User: How can a small helical binder cover a patch of leucines and isoleucines while also suiting the charged side chains and exposed backbone around it? The site belongs to a bacterial EVE domain-containing protein.

Target: MQVNHELPANAIEKMYTDASQRIWLVKFAPFRTSWNDIVRRGTFTLRGVRNPQARNNLASMKIDDLVLYYHSQQELAVVGIMKVTKEAYPDPTSSDTQWLTCDFRPILTLPRPVTLAEIKETPELANLPLVKQPRLAVMFMSLAEATNS

Starting minibinder: QSSSQATFGLMAFRAFKDSPWLKKLKEGNMSKEEFKQMKEFVEIFKPYLDPKDLEEIEKYIKKYQ

Structure prediction before any mutation:
Amino acid sequence: MQVNHELPANAIEKMYTDASQRIWLVKFAPFRTSWNDIVRRGTFTLRGVRNPQARNNLASMKIDDLVLYYHSQQELAVVGIMKVTKEAYPDPTSSDTQWLTCDFRPILTLPRPVTLAEIKETPELANLPLVKQPRLAVMFMSLAEATNS
Amino acid sequence: QSSSQATFGLMAFRAFKDSPWLKKLKEGNMSKEEFKQMKEFVEIFKPYLDPKDLEEIEKYIKKYQ
Repeated sequence: MQVNHELPANAIEKMYTDASQRIWLVKFAPFRTSWNDIVRRGTFTLRGVRNPQARNNLASMKIDDLVLYYHSQQELAVVGIMKVTKEAYPDPTSSDTQWLTCDFRPILTLPRPVTLAEIKETPELANLPLVKQPRLAVMFMSLAEATNS
Repeated sequence: QSSSQATFGLMAFRAFKDSPWLKKLKEGNMSKEEFKQMKEFVEIFKPYLDPKDLEEIEKYIKKYQ
């Protein structure tokens, strides 16, 4: 007979909020896939990553990690939040198996976009990789180390 | 709380602070669907928010319910 471990696995995952939870940001052109497209489809696969640092970041993502979705090129803003639903596997758009992708699902639309301009003007956020590494499309949400900035 | 968690919480609070939700809460014209979306937002970000910011948000939610 089950005793104290009858908590459903999905309930445990939904309440997981400790210091080991990872939070990422993904940049993508809204013309290729907008946040509204992701919400409508219920899923997103980040294909076309060809930068080794971004690839390594994808390789580090775990199921249920949180991911901010950033509209690049146009709009230049964080617009929504996803969760990782499938950990890294070879990107089918490449014959070279070193390039990876993950699968995601949308979980929340922000009540307003948070623009890059606002982030740059916010001292606590101005050293994020989003600001300091403008060509990096997949990043860990942490302040840049002094040696990198 | 890690620095990435703290920055995530700050970004979420900034999104809430100037959002249409806060105005609608104060004016009492938030729809049931909007209220549900706002509560879901708060639940996701609750572990990352500064405690006084969370307390302020929860006071507004309690008042509107």

Model: It has to fit nonpolar side chains to the patch without burying polar groups that lack partners. At the start, the binder's first helix lays F8 and M11 on the patch, its third adds F41 and F45, and its R14 and D18 form salt bridges with target E118 and R112. All structures and binding effects here are computed, and none has been measured.

User: The starting design is our first parent sequence. What does the swap T7K do?

Model: Predicted affinity is about the same, so the swap is not kept. In the first helix, lysine touches target L125 and L128 as threonine does, but gives up L143 and forms no hydrogen bond.

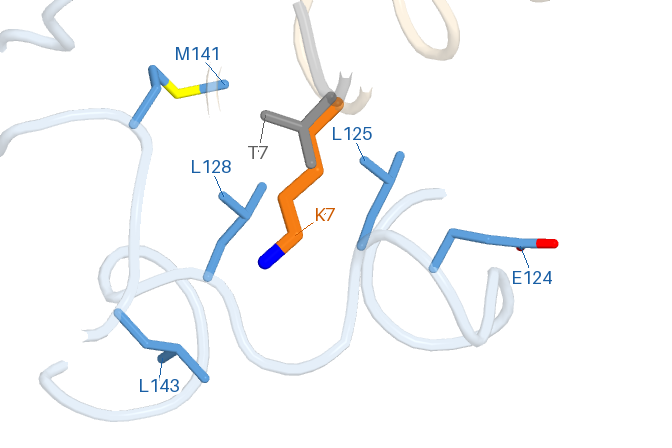
T7K near target E124, L125 and L128, with the old side chain gray, the new one orange and target residues blue. In every panel, a dashed line is a polar contact in that particular model; the discussion ignores those that don't recur across predictions.

User: What about D18E, in the loop after that helix?

Model: It is predicted to bind worse. The salt bridge to target R112 survives, but the longer side chain brings its negative charge near target E118. That repulsion probably explains the loss, and aspartate stays.

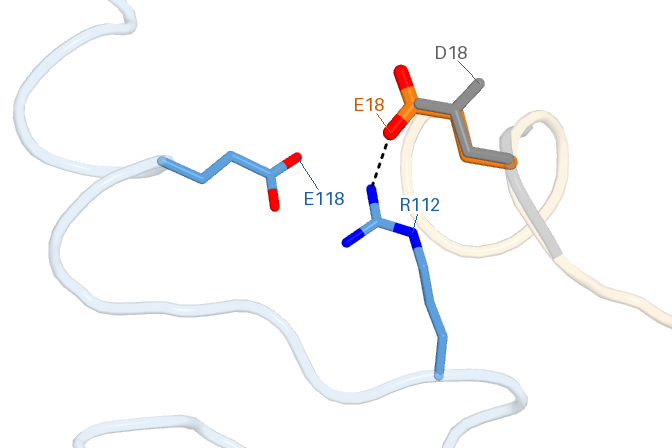
D18E with target R112 and E118.

User: And A15L, in the first helix?

Model: It comes out level in the prediction and is set aside. Leucine reaches target R112 and V114 instead of P111, but the pose shifts, and binder R14 loses its backbone hydrogen bond to target R112. The gains and losses may cancel.

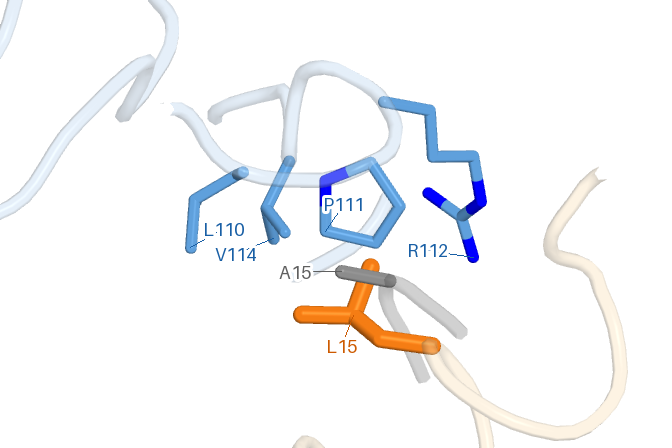
A15L beside target P111, R112 and V114.

User: How does S3E fare?

Model: It is a predicted gain. Serine, at the start of the first helix, only grazes target S142 and L143, whereas glutamate rests against both and hydrogen-bonds to the L143 backbone. The pose shifts, letting binder S4 and Q5 bond to the backbone of target I23 and A19. These bonds seem to outweigh some lost nonpolar contact, and S3E joins the parent sequence.

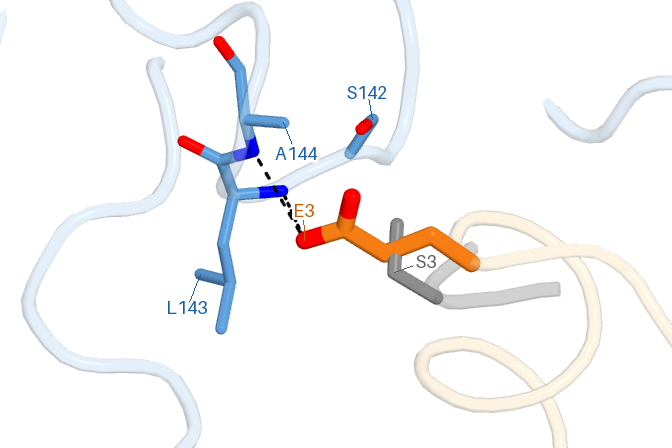
S3E with target S142, L143 and A144.

User: What happens with A15Y/Q37N?

Model: The pair is predicted to bind far worse and is dropped. In the parent sequence, A15 sits against target L110 and P111, and Q37, in the third helix, meets target H5. The variant cannot be placed reliably, so there are no new contacts to interpret, and neither swap can be blamed alone.

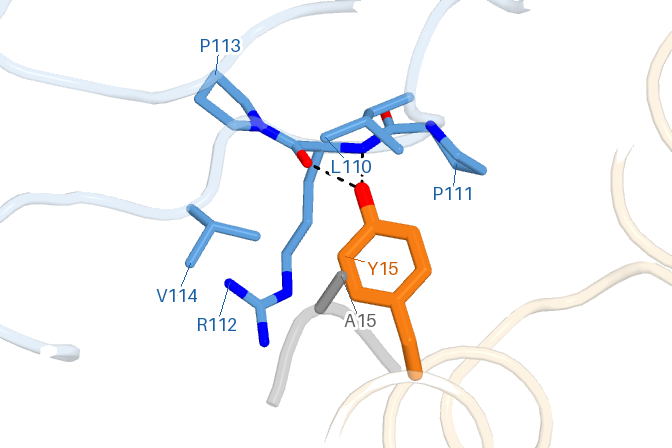
A15Y near target L110, P111 and R112.

User: What of W21K, in the second helix?

Model: This step brings a large predicted loss, so tryptophan stays. Its ring lies against target P111, which lysine hardly reaches, and binder S4 also loses its hold on target I23. Aromatic faces stack well on proline, and a flexible, charged chain is probably a poor substitute.

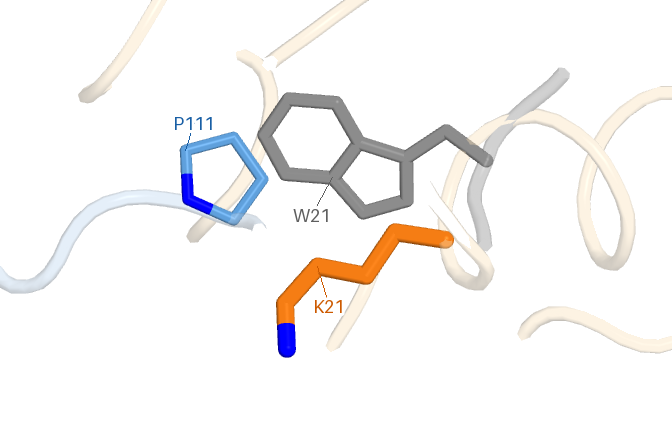
W21K beside target P111.

User: And K17W/P47A?

Model: It comes out far behind in the prediction and is not kept. Binder position 17, in the first helix, has no lasting target contact with either side chain. In the third helix, alanine loses proline's contact with target Y16, while binder Q5 lets go of target A19. These changes do not clearly explain so large a drop, or show which swap causes it.

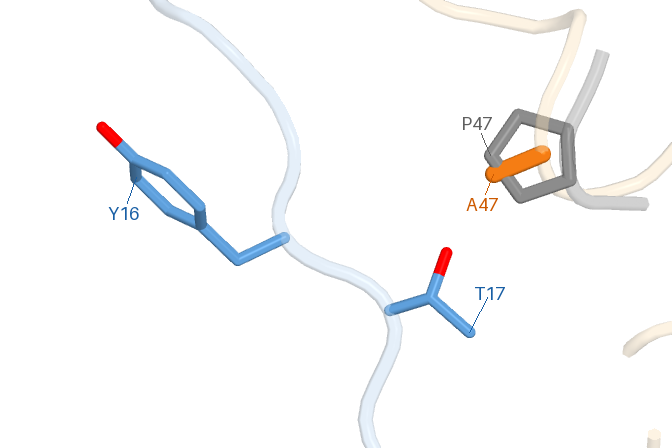
P47A near target Y16 and T17.

User: What does T7K/I44F do?

Model: It makes a better predicted binder, and both swaps join S3E in the parent sequence. Lysine keeps threonine's contacts with target L128 and M141, adds L125, and hydrogen-bonds to N127 and the E124 backbone. In the third helix, position 44 moves from target I12 and M15 to the nonpolar L66, I107 and L108. T7K alone is neutral in the starting design, which hints at a role for phenylalanine, but the background differs, so the credit stays with the pair.

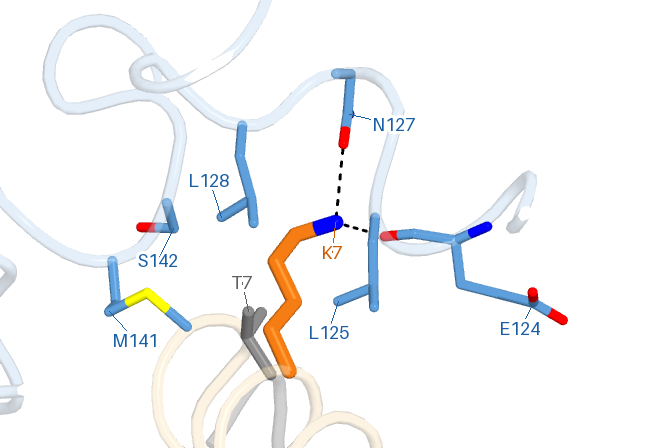
T7K with target E124, L125, N127 and L128.

User: How about Q5L/L10F, both in the first helix?

Model: Predicted affinity is much lower, and neither is retained. Glutamine hydrogen-bonds to the backbone of target D18, A19 and Q21, which leucine's side chain cannot do, and it touches target I23 instead. Phenylalanine keeps position 10's contacts with target E124 and L125 and adds T122. The lost bonds are a plausible cause, though the bulkier ring may contribute.

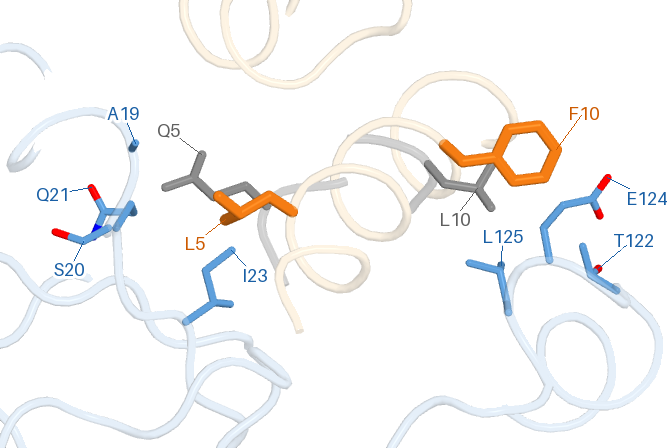
Q5L/L10F with target A19, Q21, I23, T122, E124 and L125.

User: And A12L, in the same helix?

Model: It is a poorer predicted binder, so alanine remains. Alanine has no regular partner on the target, while leucine reaches I81, but binder M11 loses target L125. The added bulk may disturb its neighbor's fit.

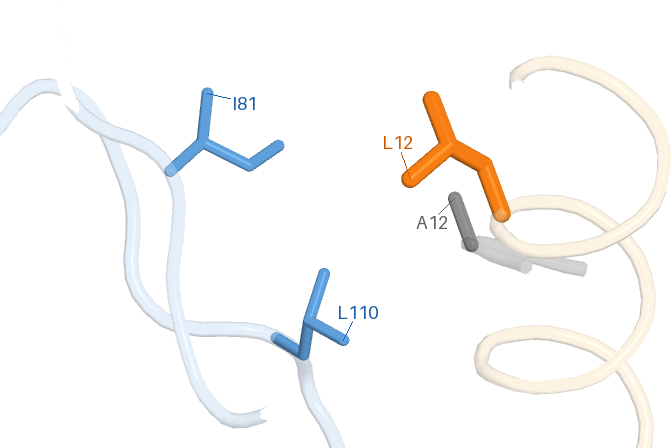
A12L near target I81 and L110.

User: What comes of R14K?

Model: The prediction hardly moves, and arginine stays. Lysine keeps the backbone hydrogen bond to target R112 and trades the E118 salt bridge for a hydrogen bond to target T122. It also avoids arginine's close approach to the positive R112, which may help balance the exchange.

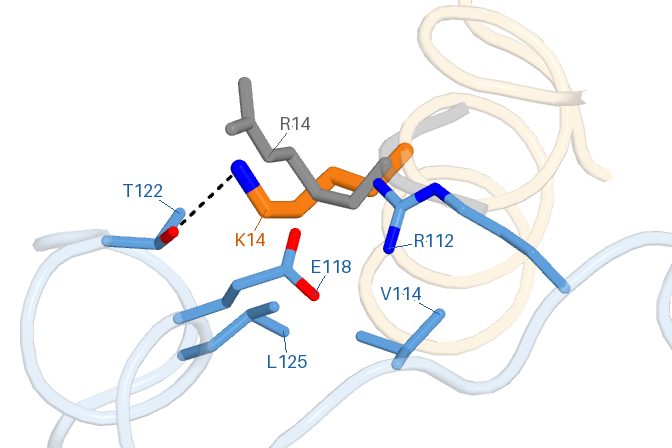
R14K with target R112, E118 and T122.

User: And M30I?

Model: Predicted binding is essentially unchanged, as is the parent sequence. Neither side chain engages the target from this binder loop, which probably explains the indifference.

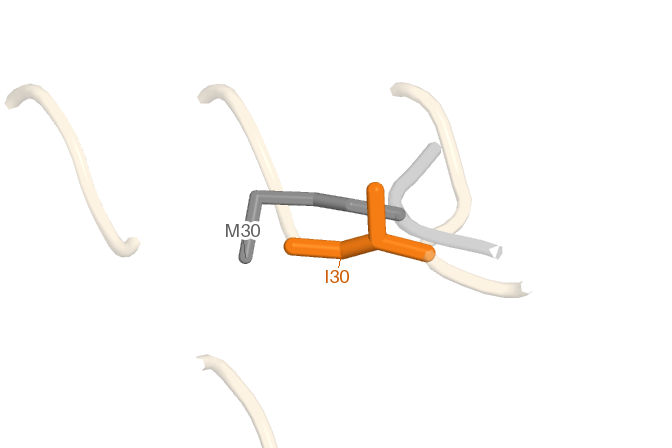
M30I, with no target residue close enough to be drawn.

User: What about R14K/P47K?

Model: It roughly ties with the parent sequence in the prediction and is not adopted. Binder K14 again bonds to target T122 in place of the salt bridge. Binder P47 has no stable contact in this background, and lysine there reaches target D18, with no evident net benefit.

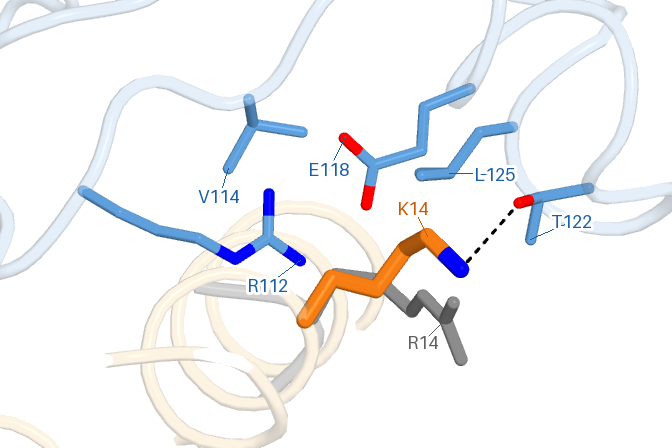
R14K, from R14K/P47K, near target R112, E118 and T122.

User: How does F41Y do, in the third helix?

Model: It is predicted to bind about equally well, so phenylalanine stays. Tyrosine still covers target L108 and P111 and adds L110, while binder M11 slips off target L125. Either aromatic ring appears to serve.

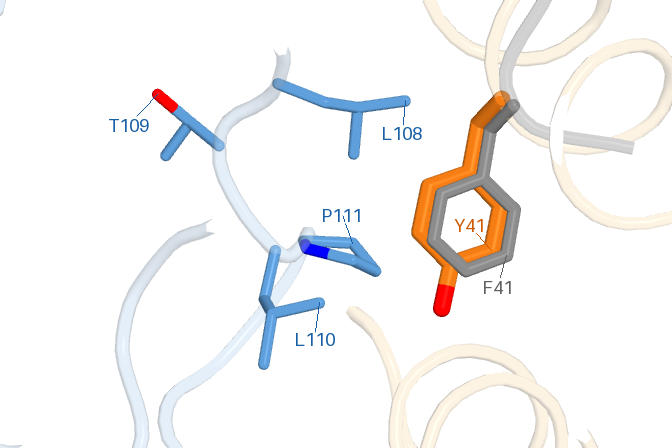
F41Y against target L108, L110 and P111.

User: And A12L/K23E?

Model: That is a predicted loss, and both are discarded. Binder position 23, in the second helix, has no persistent target contact with either charge. Leucine again meets target I81 as binder M11 loses target L125. This mirrors A12L alone, suggesting that leucine is responsible.

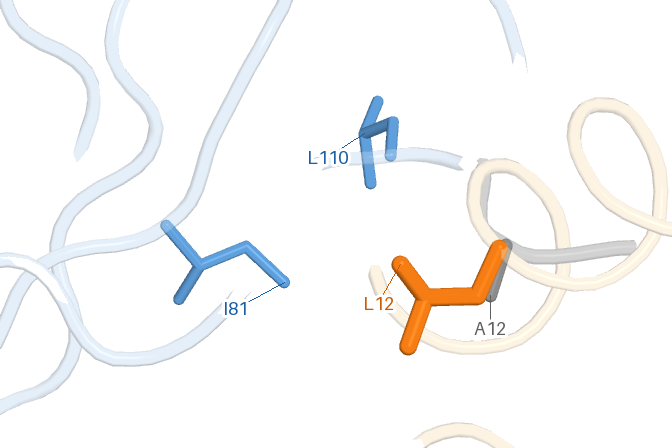
A12L, from A12L/K23E, beside target I81 and L110.

User: What does S2T change?

Model: Predicted affinity holds steady, and serine remains. Threonine hydrogen-bonds to target E145 where serine has no fixed partner, but a bond at the binder's loose end may gain little over bonding to water.

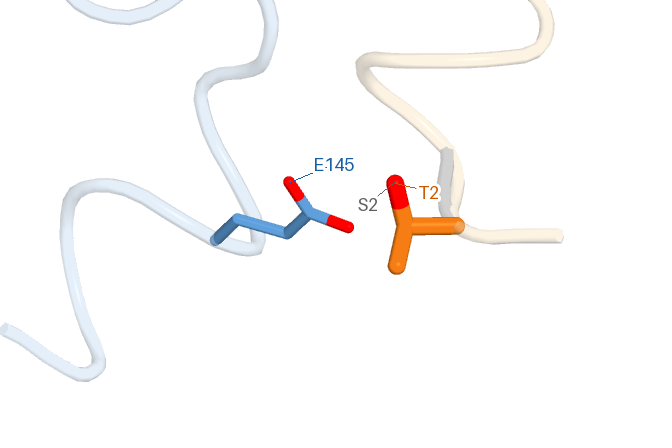
S2T with target E145.

User: And K46Q?

Model: It makes no appreciable predicted difference and is left out. Neither lysine nor glutamine holds on to the target from this position in the third helix.

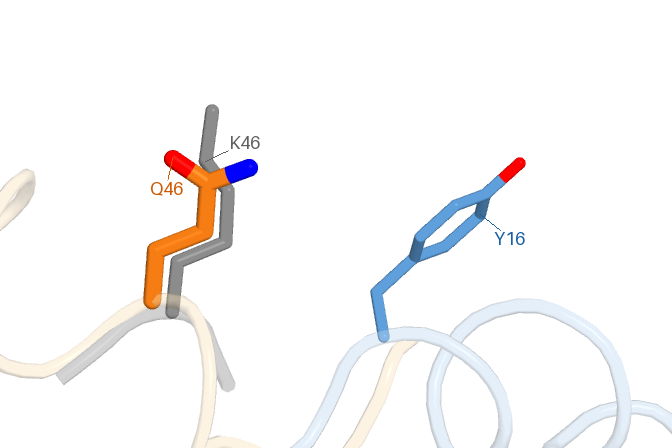
K46Q near target Y16.

User: Which design is best overall?

Model: The one carrying S3E/T7K/I44F. It is predicted to bind far better than the start, and its interface is modeled with confidence.

Final sequence: QSESQAKFGLMAFRAFKDSPWLKKLKEGNMSKEEFKQMKEFVEFFKPYLDPKDLEEIEKYIKKYQ

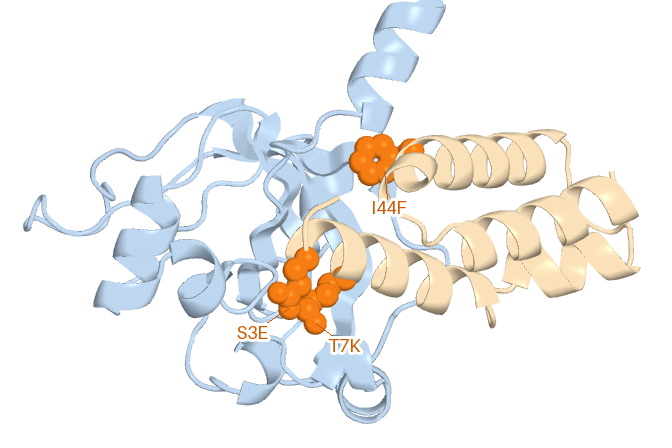
The final complex, with the target pale blue, the binder pale orange and the S3E/T7K/I44F side chains as orange spheres.

User: So what does this target want from a binder?

Model: The predictions favor a nonpolar center with hydrogen bonds around its edge. Binder F8, M11, F44 and F45 cover the patch that includes target L66, L68, I81 and L108, although of these only position 44 is varied, and only in a pair. Around target P111, they favor tryptophan at binder position 21 and accept phenylalanine or tyrosine at 41.

At the edge, they favor polar side chains that reach the target's backbone: glutamate at binder position 3, probably glutamine at 5, and lysine at 7 in company with F44. Arginine and lysine do about equally well at 14.

They argue against leucine in place of the small alanine at binder position 12, lysine at 21, and a longer acid at 18, near target E118. A15Y/Q37N, K17W/P47A and Q5L/L10F are disfavored as pairs. An added contact alone is often no predicted gain, so each swap needs weighing against what it displaces.